How does a small protein grip a helical surface crowded with charges of both signs? Water already solvates those charges well, so a binder has to offer them well-placed partners while covering the hydrocarbon that lies between them. That is the problem posed by tubulin-specific chaperone A from Debaryomycetaceae, our target.

The target sequence is MGPSPLQIKVNALKRLIKEEKLSKQEVAEQEQHINQMKANNADEYELKKQIQVLEESQRMVPEVTKKVAEYRQALKEFLDSYKGDEDVTEAKELL

The starting design, a 69-residue minibinder, is GRAVRRVIRLYRRLRRAFRRRIFELEDSGIFDELTIEIIYLVMEPVLEPIYRVLIRIARRIDRRERRRQ

Modelled complex:
């Protein structure tokens, strides 16, 4: 028995919320790494490379946040028309 | 250490690339929501043990380099 449409949407939103948290953690950790490099007088060229990595990580955050918002809205619309008998408590908590 | 940081950086780059690729696949409409979730479900248990082994190896390399210096 495969997952229901409701369960698929709940699992997708939970995954994206986790990915959003992880993407923000990645940015914070890279910022800390760069600060440590500056404190240790790291080579300017190496510092530039790490700043580029930070910028890549920073660009990913709004992409994930946008996906979370889209999937949350899709779940809300799904629940508004839902007439099935599955428990919707977890889905409503994600909204 | 230096080796540990390189492994962490590589893994993060790979995960960012994977995440971006999945977003492209979702936007293309080729795969349904279930297929996308299965891809994520399969990816995590495959990559995590490999990452952990690589981190252990990197830690050993870093310890050996510290002793030589």
């Amino acid at each position: 028995m495969g997952p229901s449409p409701l369960q698929i949407k709940v699992n997708a939103l939970k995954r994206l919320i986790k990915e959003e948290k992880l993407s923000k953690q990645e940015v914070a950790e890279q910022e800390q790494h760069i600060n440590q490099m500056k404190a240790n007088n790291a080579d300017e060229y190496e510092l530039k490379k790490q700043i580029q990595v930070l910028e890549e990580s920073q660009r990913m955050v709004p992409e994930v946040t946008k996906k979370v918002a889209e999937y949350r809205q899709a779940l809300k619309e799904f629940l508004d028309s839902y007439k099935g008998d599955e428990d919707v408590t977890e889905a409503k908590e994600l909204l | 250490g230096r080796a540990v940081r390189r492994v962490i950086r590589l893994y993060r780059r790979l995960r960012r690339a994977f995440r971006r690729r999945i977003f492209e696949l979702e936007d293309s409409g080729i795969f349904d929501e279930l297929t996308i979730e299965i891809i994520y479900l399969v990816m995590e248990p495959v990559l995590e043990p490999i990452y952990r082994v690589l981190i252990r190896i990197a830690r050993r390399i870093d310890r050996r380099e510290r002793r030589r210096q």

The structures and binding effects that follow come from a structure prediction model, so take them as plausible guesses that no experiment has measured. Each round makes one substitution in the baseline, meaning the best design so far, and is judged against it.

What happens with I8R, in the binder's first helix? It is predicted to be harmless, with no benefit either. Neither isoleucine nor arginine keeps a steady contact with the target here, which probably explains the indifference. Elsewhere, binder Tyr40 moves its hydrogen bond from target Arg15 to target Glu19. The starting design remains the baseline.

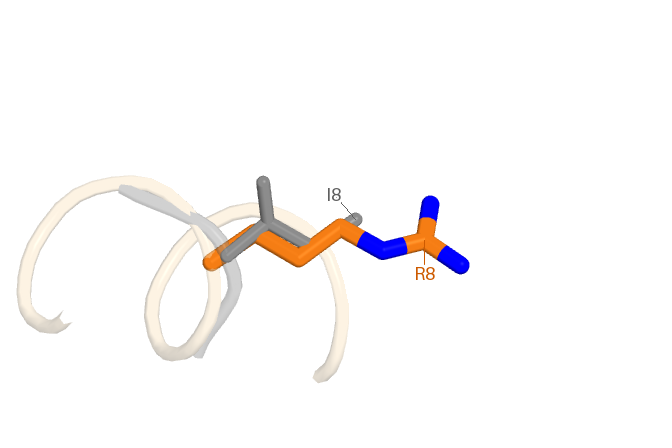
I8R, with no target residue near enough to draw; close-ups show the old side chain in gray, the new one in orange and target residues in blue. In every panel, a dashed line is a polar contact in that particular model; the text follows the consensus of the predictions, so the two can differ.

How does the binder respond to D27Q, at the far end of that helix? Predicted affinity is lower. Binder Asp27 forms a salt bridge with target Lys67, which neutral glutamine cannot reproduce. The lost charge is a plausible cause, though the model cannot place this variant reliably. Aspartate stays.

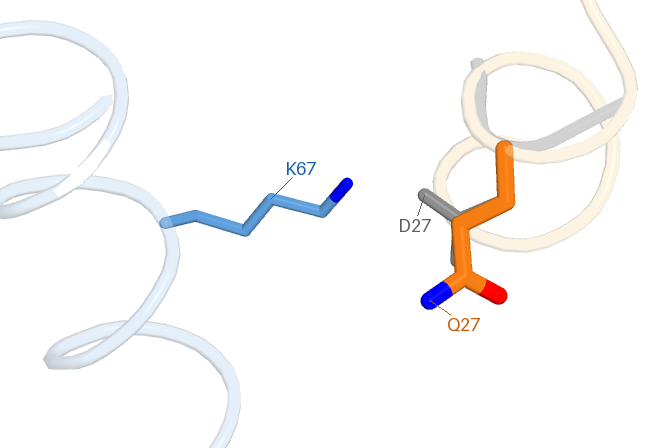
D27Q overlaid on the earlier design's pose, with target Lys67.

What about F23R, trading an aromatic ring for a positive charge? Predicted affinity is about the same. Binder Phe23 rests against target Leu16, Glu63, Val64 and Lys67, whereas arginine lies along target Met60 and pairs with target Glu19. Binder Arg15 meanwhile loses its own bridge to that glutamate, so gains and losses may cancel. The baseline is unchanged.

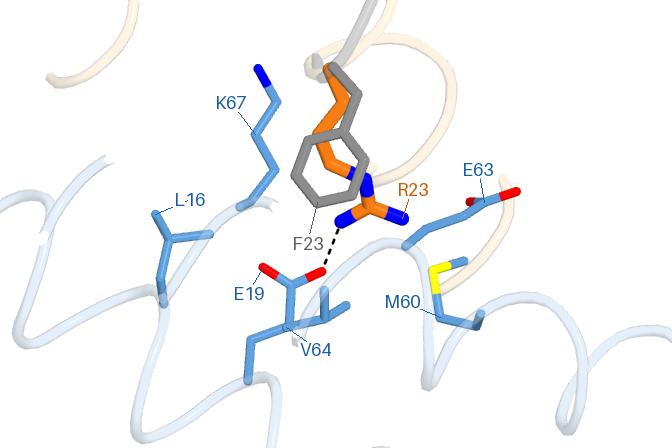
F23R among target Leu16, Glu19, Met60, Glu63, Val64 and Lys67.

And F23M, at the same position? This substitution is predicted to be harmless. Methionine keeps the contacts with target Glu63, Val64 and Lys67 and exchanges Leu16 for Met60. The patch seems to accept several side chains with ample hydrocarbon, but with nothing gained, Phe23 stays.

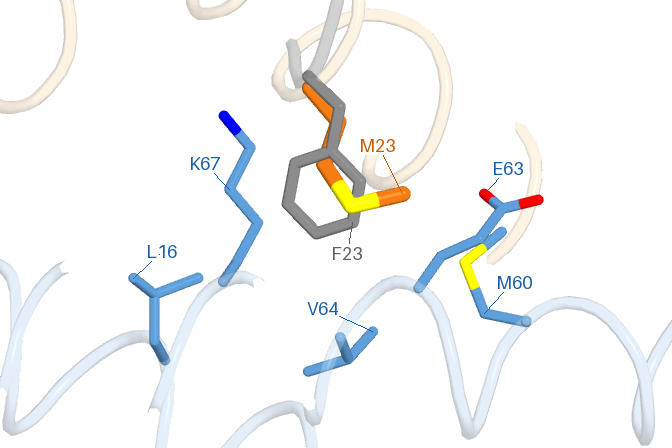
F23M among target Leu16, Met60, Glu63, Val64 and Lys67.

What does Y40R do in the binder's second helix? The variant is predicted to bind worse. Tyrosine both lies against target Arg15 and hydrogen-bonds to it. Arginine keeps the contact but loses the bond, and it sets a positive charge beside another, a likely cost. Binder Glu26 also loses its bridge to target Arg15. We keep the tyrosine.

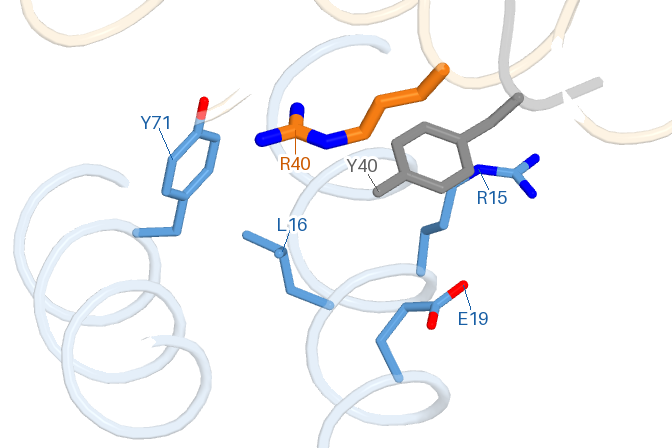
Y40R with target Arg15, Leu16, Glu19 and Tyr71.

Where does E37T, one turn earlier, leave us? By the model, the design is less likely to bind. Binder Glu37 touches target Ala12 and Arg15 and forms a salt bridge with the arginine. Threonine only grazes them, apparently too short to replace what is lost, and is not kept.

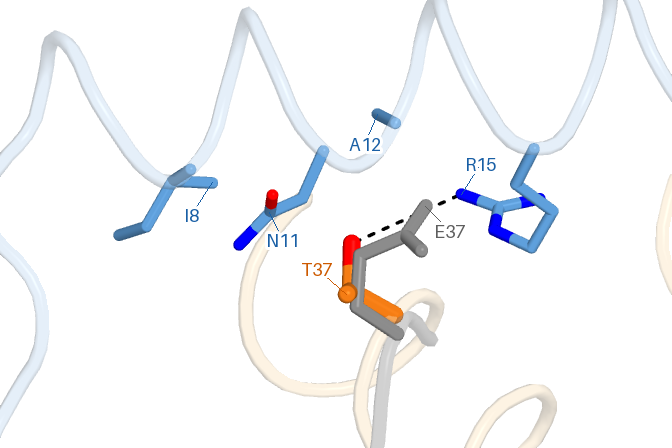
E37T with target Ile8, Asn11, Ala12 and Arg15.

How does the larger ring of Y40W fare? Predicted affinity hardly moves. Tryptophan gives up tyrosine's hydrogen bond to target Arg15 but still lies against that residue and also reaches target Glu19. The broader contact may offset the lost bond. The starting design is still the baseline.

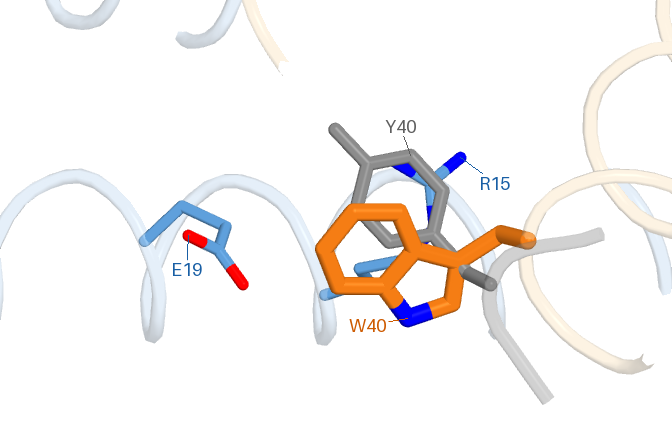
Y40W with target Arg15 and Glu19.

What comes of L41Q, which makes the neighboring position polar? It is predicted to be helpful. Neither leucine nor glutamine touches the target steadily, so direct contacts do not explain the gain. The surroundings do shift: binder Tyr40 moves its hydrogen bond to target Glu19, and binder Arg19 meets target Ser23. Yet the same tyrosine shift brings no benefit with I8R. L41Q enters the baseline.

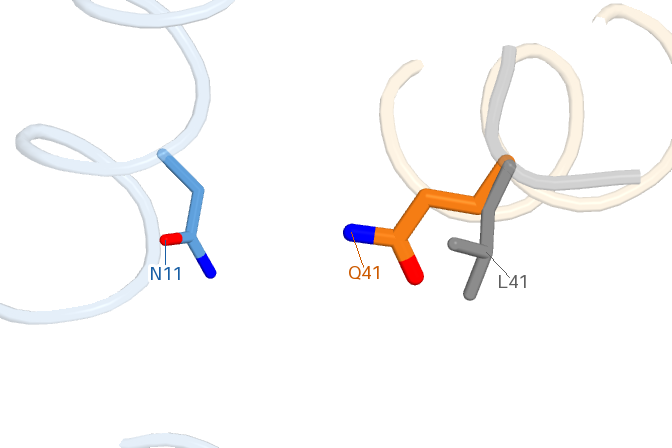
L41Q near target Asn11.

What if E33R reverses a charge near the start of the second helix? The design is predicted to bind far worse. Binder Glu33 forms a salt bridge with target Lys9, and arginine puts a like charge beside that lysine. A new contact with target Tyr71 apparently cannot make up for turning attraction into repulsion. Glutamate stays.

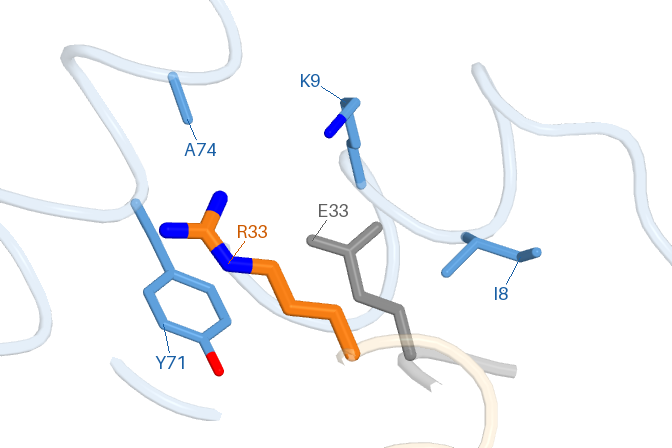
E33R with target Ile8, Lys9, Tyr71 and Ala74.

How does the model treat E37M? Predicted affinity is much lower. Methionine abandons the glutamate's contact with target Ala12 and its salt bridge with target Arg15, settling against target Pro3 and Ile8. This flexible nonpolar chain seems a poor exchange for the ion pair, and the baseline keeps Glu37.

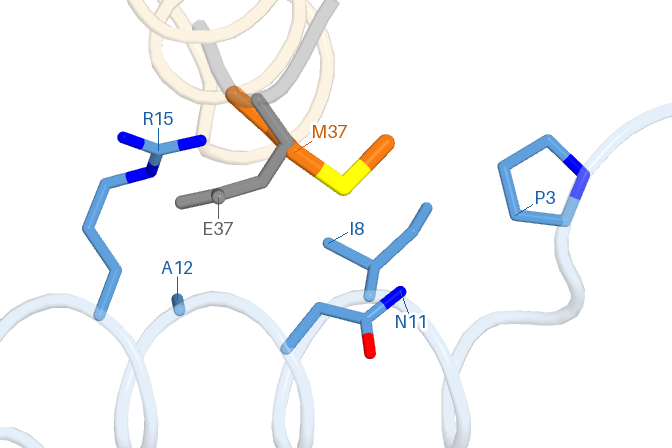
E37M with target Pro3, Ile8, Asn11, Ala12 and Arg15.

And E37Y, with a ring in that place? This variant is predicted to bind better. Tyrosine also forfeits the bridge to target Arg15 and touches target Pro3 and Ile8, but it reaches target Asn11 too. Its broad, rigid ring may cover this surface as threonine and methionine cannot. In the other helix, binder Arg12 and Arg16 gain bridges to target Glu26, and binder Arg13 to target Glu56, though some other bridges lapse. E37Y joins L41Q in the baseline.

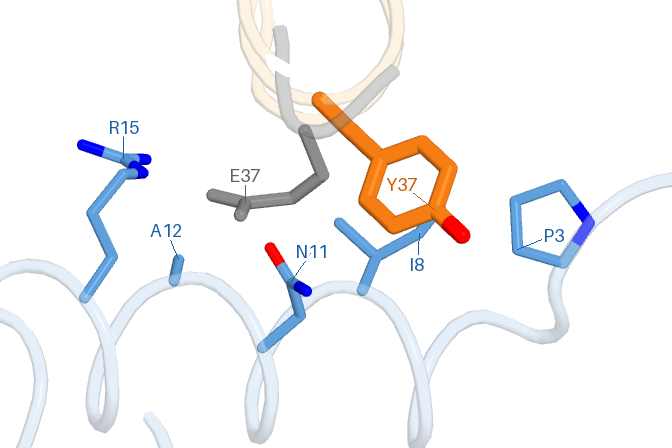
E37Y with target Pro3, Ile8, Asn11, Ala12 and Arg15.

What is the effect of L34E, a turn away? It is predicted to be harmful. Binder Leu34 covers target Pro3 and Ile8, while glutamate retains only the isoleucine. These nonpolar neighbors offer a carboxylate no partner, which probably accounts for the decline. Leucine stays.

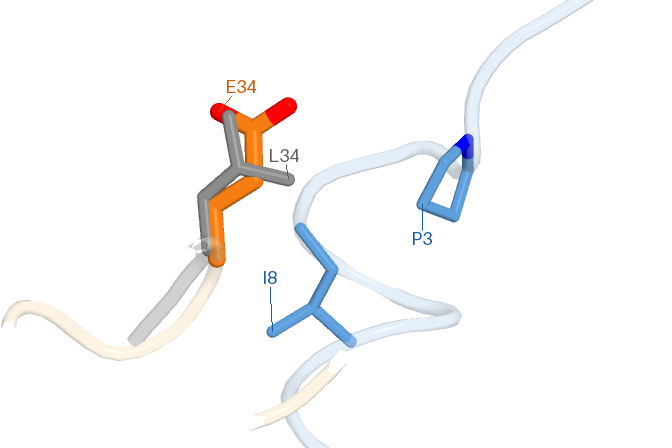
L34E with target Pro3 and Ile8.

Back in the first helix, what does removing one methylene with E26D do? The model finds the design less likely to bind. Binder Glu26 forms a salt bridge with target Lys67 and a hydrogen bond with target Tyr71, and aspartate keeps both, so the local contacts do not explain the drop. The shorter reach may shift the binder, since its Asp27 now approaches the like charge of target Glu70 and its Tyr37 leaves target Pro3. Glutamate is retained.

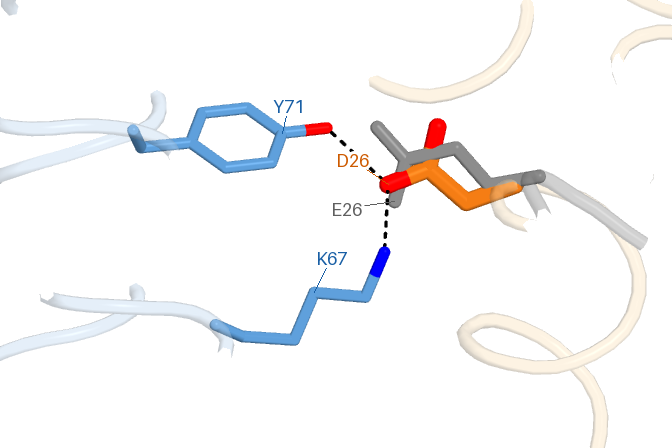
E26D with target Lys67 and Tyr71.

What follows from R20H? Predicted affinity is essentially unchanged. Binder Arg20 lies on target Met60 and pairs with target Glu63, but it also sits near positive target Arg59. Histidine keeps only a hydrogen bond to Glu63, so relief from repulsion may balance the lost attraction. The baseline keeps Arg20.

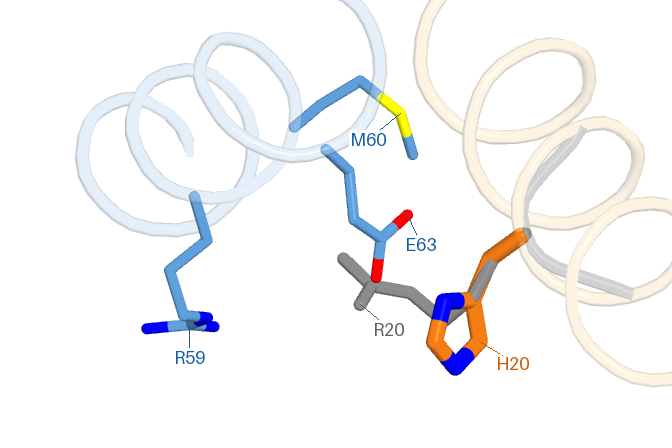
R20H with target Arg59, Met60 and Glu63.

How does E26S compare with the baseline? It is predicted to bind much worse. Serine has neither the charge nor the length with which binder Glu26 engages target Lys67 and Tyr71. No trustworthy pose emerges, so the new contacts are unknown, but together with E26D this suggests that both properties matter. Glu26 stays.

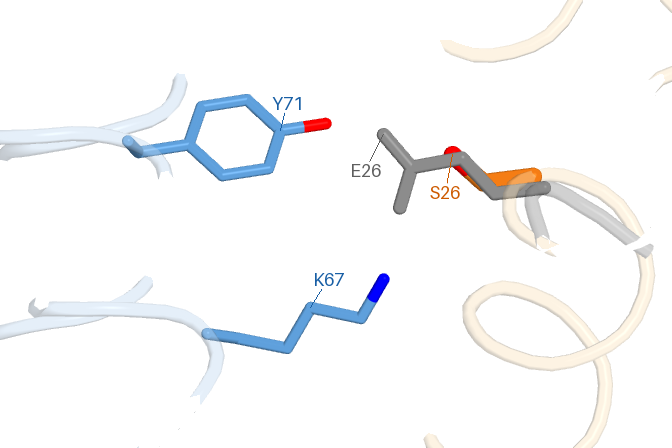
E26S overlaid on the earlier design's pose, with target Lys67 and Tyr71.

What does Y37P do to the design? It is predicted to be very harmful. Proline keeps the contact with target Ile8 and meets target Ala12 and Tyr71, but loses the tyrosine's hold on target Pro3 and Asn11. Lacking a backbone amide hydrogen, it may also distort the helix, and binder Leu34 does slide off target Pro3. Tyr37 remains.

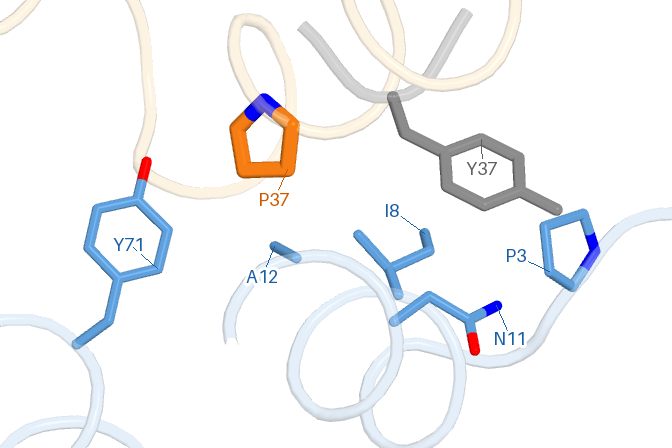
Y37P with target Pro3, Ile8, Asn11, Ala12 and Tyr71.

What does Y40W give on the present baseline? This time predicted affinity is far lower. Both rings lie against target Arg15, so that contact cannot explain the loss. Tryptophan no longer reaches target Glu19 as it does in the starting design, and binder Asp27 comes near target Glu70. Perhaps Tyr37 and Gln41 change how the larger ring fits: a substitution's effect can depend on its neighbors. Tyr40 stays.

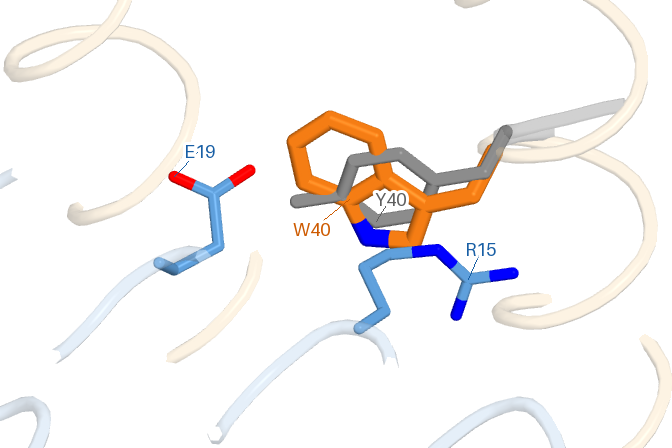
Y40W on the updated baseline, with target Arg15 and Glu19.

And Y40R in this same setting? The design is again predicted to bind worse. Like tyrosine, arginine lies against target Arg15, presumably with the same charge penalty as before. Binder Glu44 gains a bridge to that target arginine, while binder Arg12 loses its bridge to target Glu26. The baseline stands.

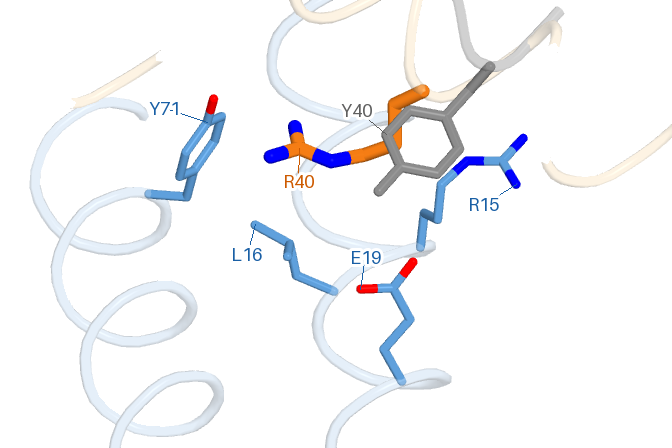
Y40R on the updated baseline, with target Arg15, Leu16, Glu19 and Tyr71.

What happens when R12L removes a charge from the first helix? Predicted affinity is higher. Binder Arg12 forms salt bridges with target Glu26 and Glu29, whereas leucine nestles against target Leu22, Gln25 and Glu26. Binder Arg5 takes over the pairing with target Glu29 and hydrogen-bonds to target Gln32. The design thus seems to gain nonpolar contact while that glutamate still has a partner. R12L is carried forward.

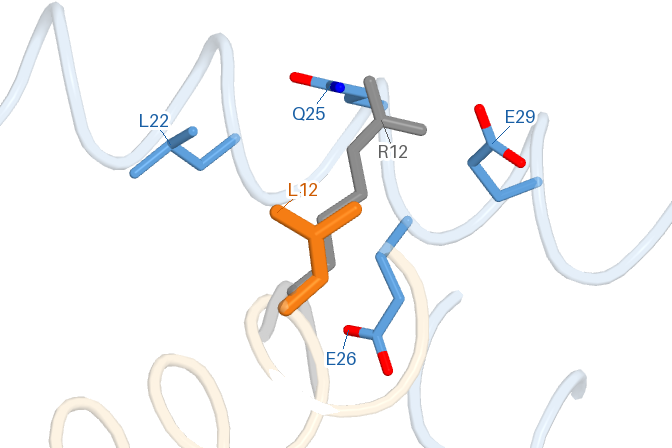
R12L with target Leu22, Gln25, Glu26 and Glu29, the old binder overlaid on the new pose.

The best design overall combines L41Q, E37Y and R12L. It is predicted to bind far better than the starting design, and the model is confident of its interface.

Its sequence is GRAVRRVIRLYLRLRRAFRRRIFELEDSGIFDELTIYIIYQVMEPVLEPIYRVLIRIARRIDRRERRRQ

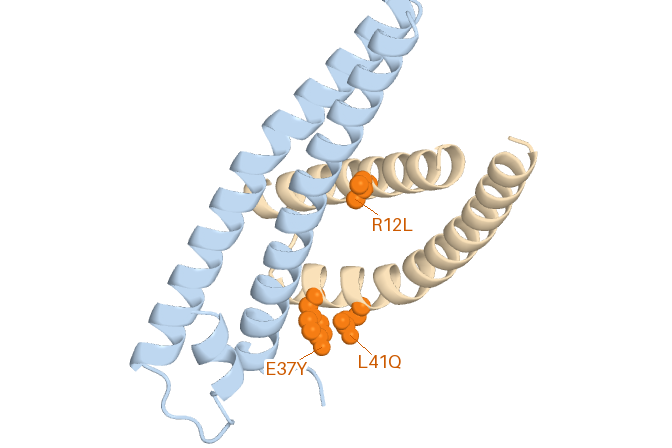
The whole final complex, with the target in pale blue, the binder in pale orange and the side chains that differ from the start as orange spheres.

So what does this target want? The predictions favor acids facing its lysines: binder Glu26 and Asp27 at target Lys67, and binder Glu33 at target Lys9. They also favor leucine at binder position 12 against target Leu22, leucine at 34 and tyrosine at 37 around target Pro3, and tyrosine at 40 against target Arg15. Glutamine is preferred to leucine at 41, for reasons that remain unclear.

In the modelled complex, binder Arg5, Arg15, Arg16 and Arg19 pair with target glutamates, and binder Glu44 and Glu48 with target Lys18, although no round tests these positions. Binder positions 8, 20 and 23 tolerate the substitutions tried.

The predictions disfavor shortening binder Glu26, neutralizing Asp27, placing a positive charge at 33 or 40, and putting an acid at 34. Threonine, methionine and proline all fare poorly at 37, as does tryptophan at 40 once Tyr37 and Gln41 are present. By the model, a salt bridge here is worth giving up only for a side chain that fits the neighboring surface well.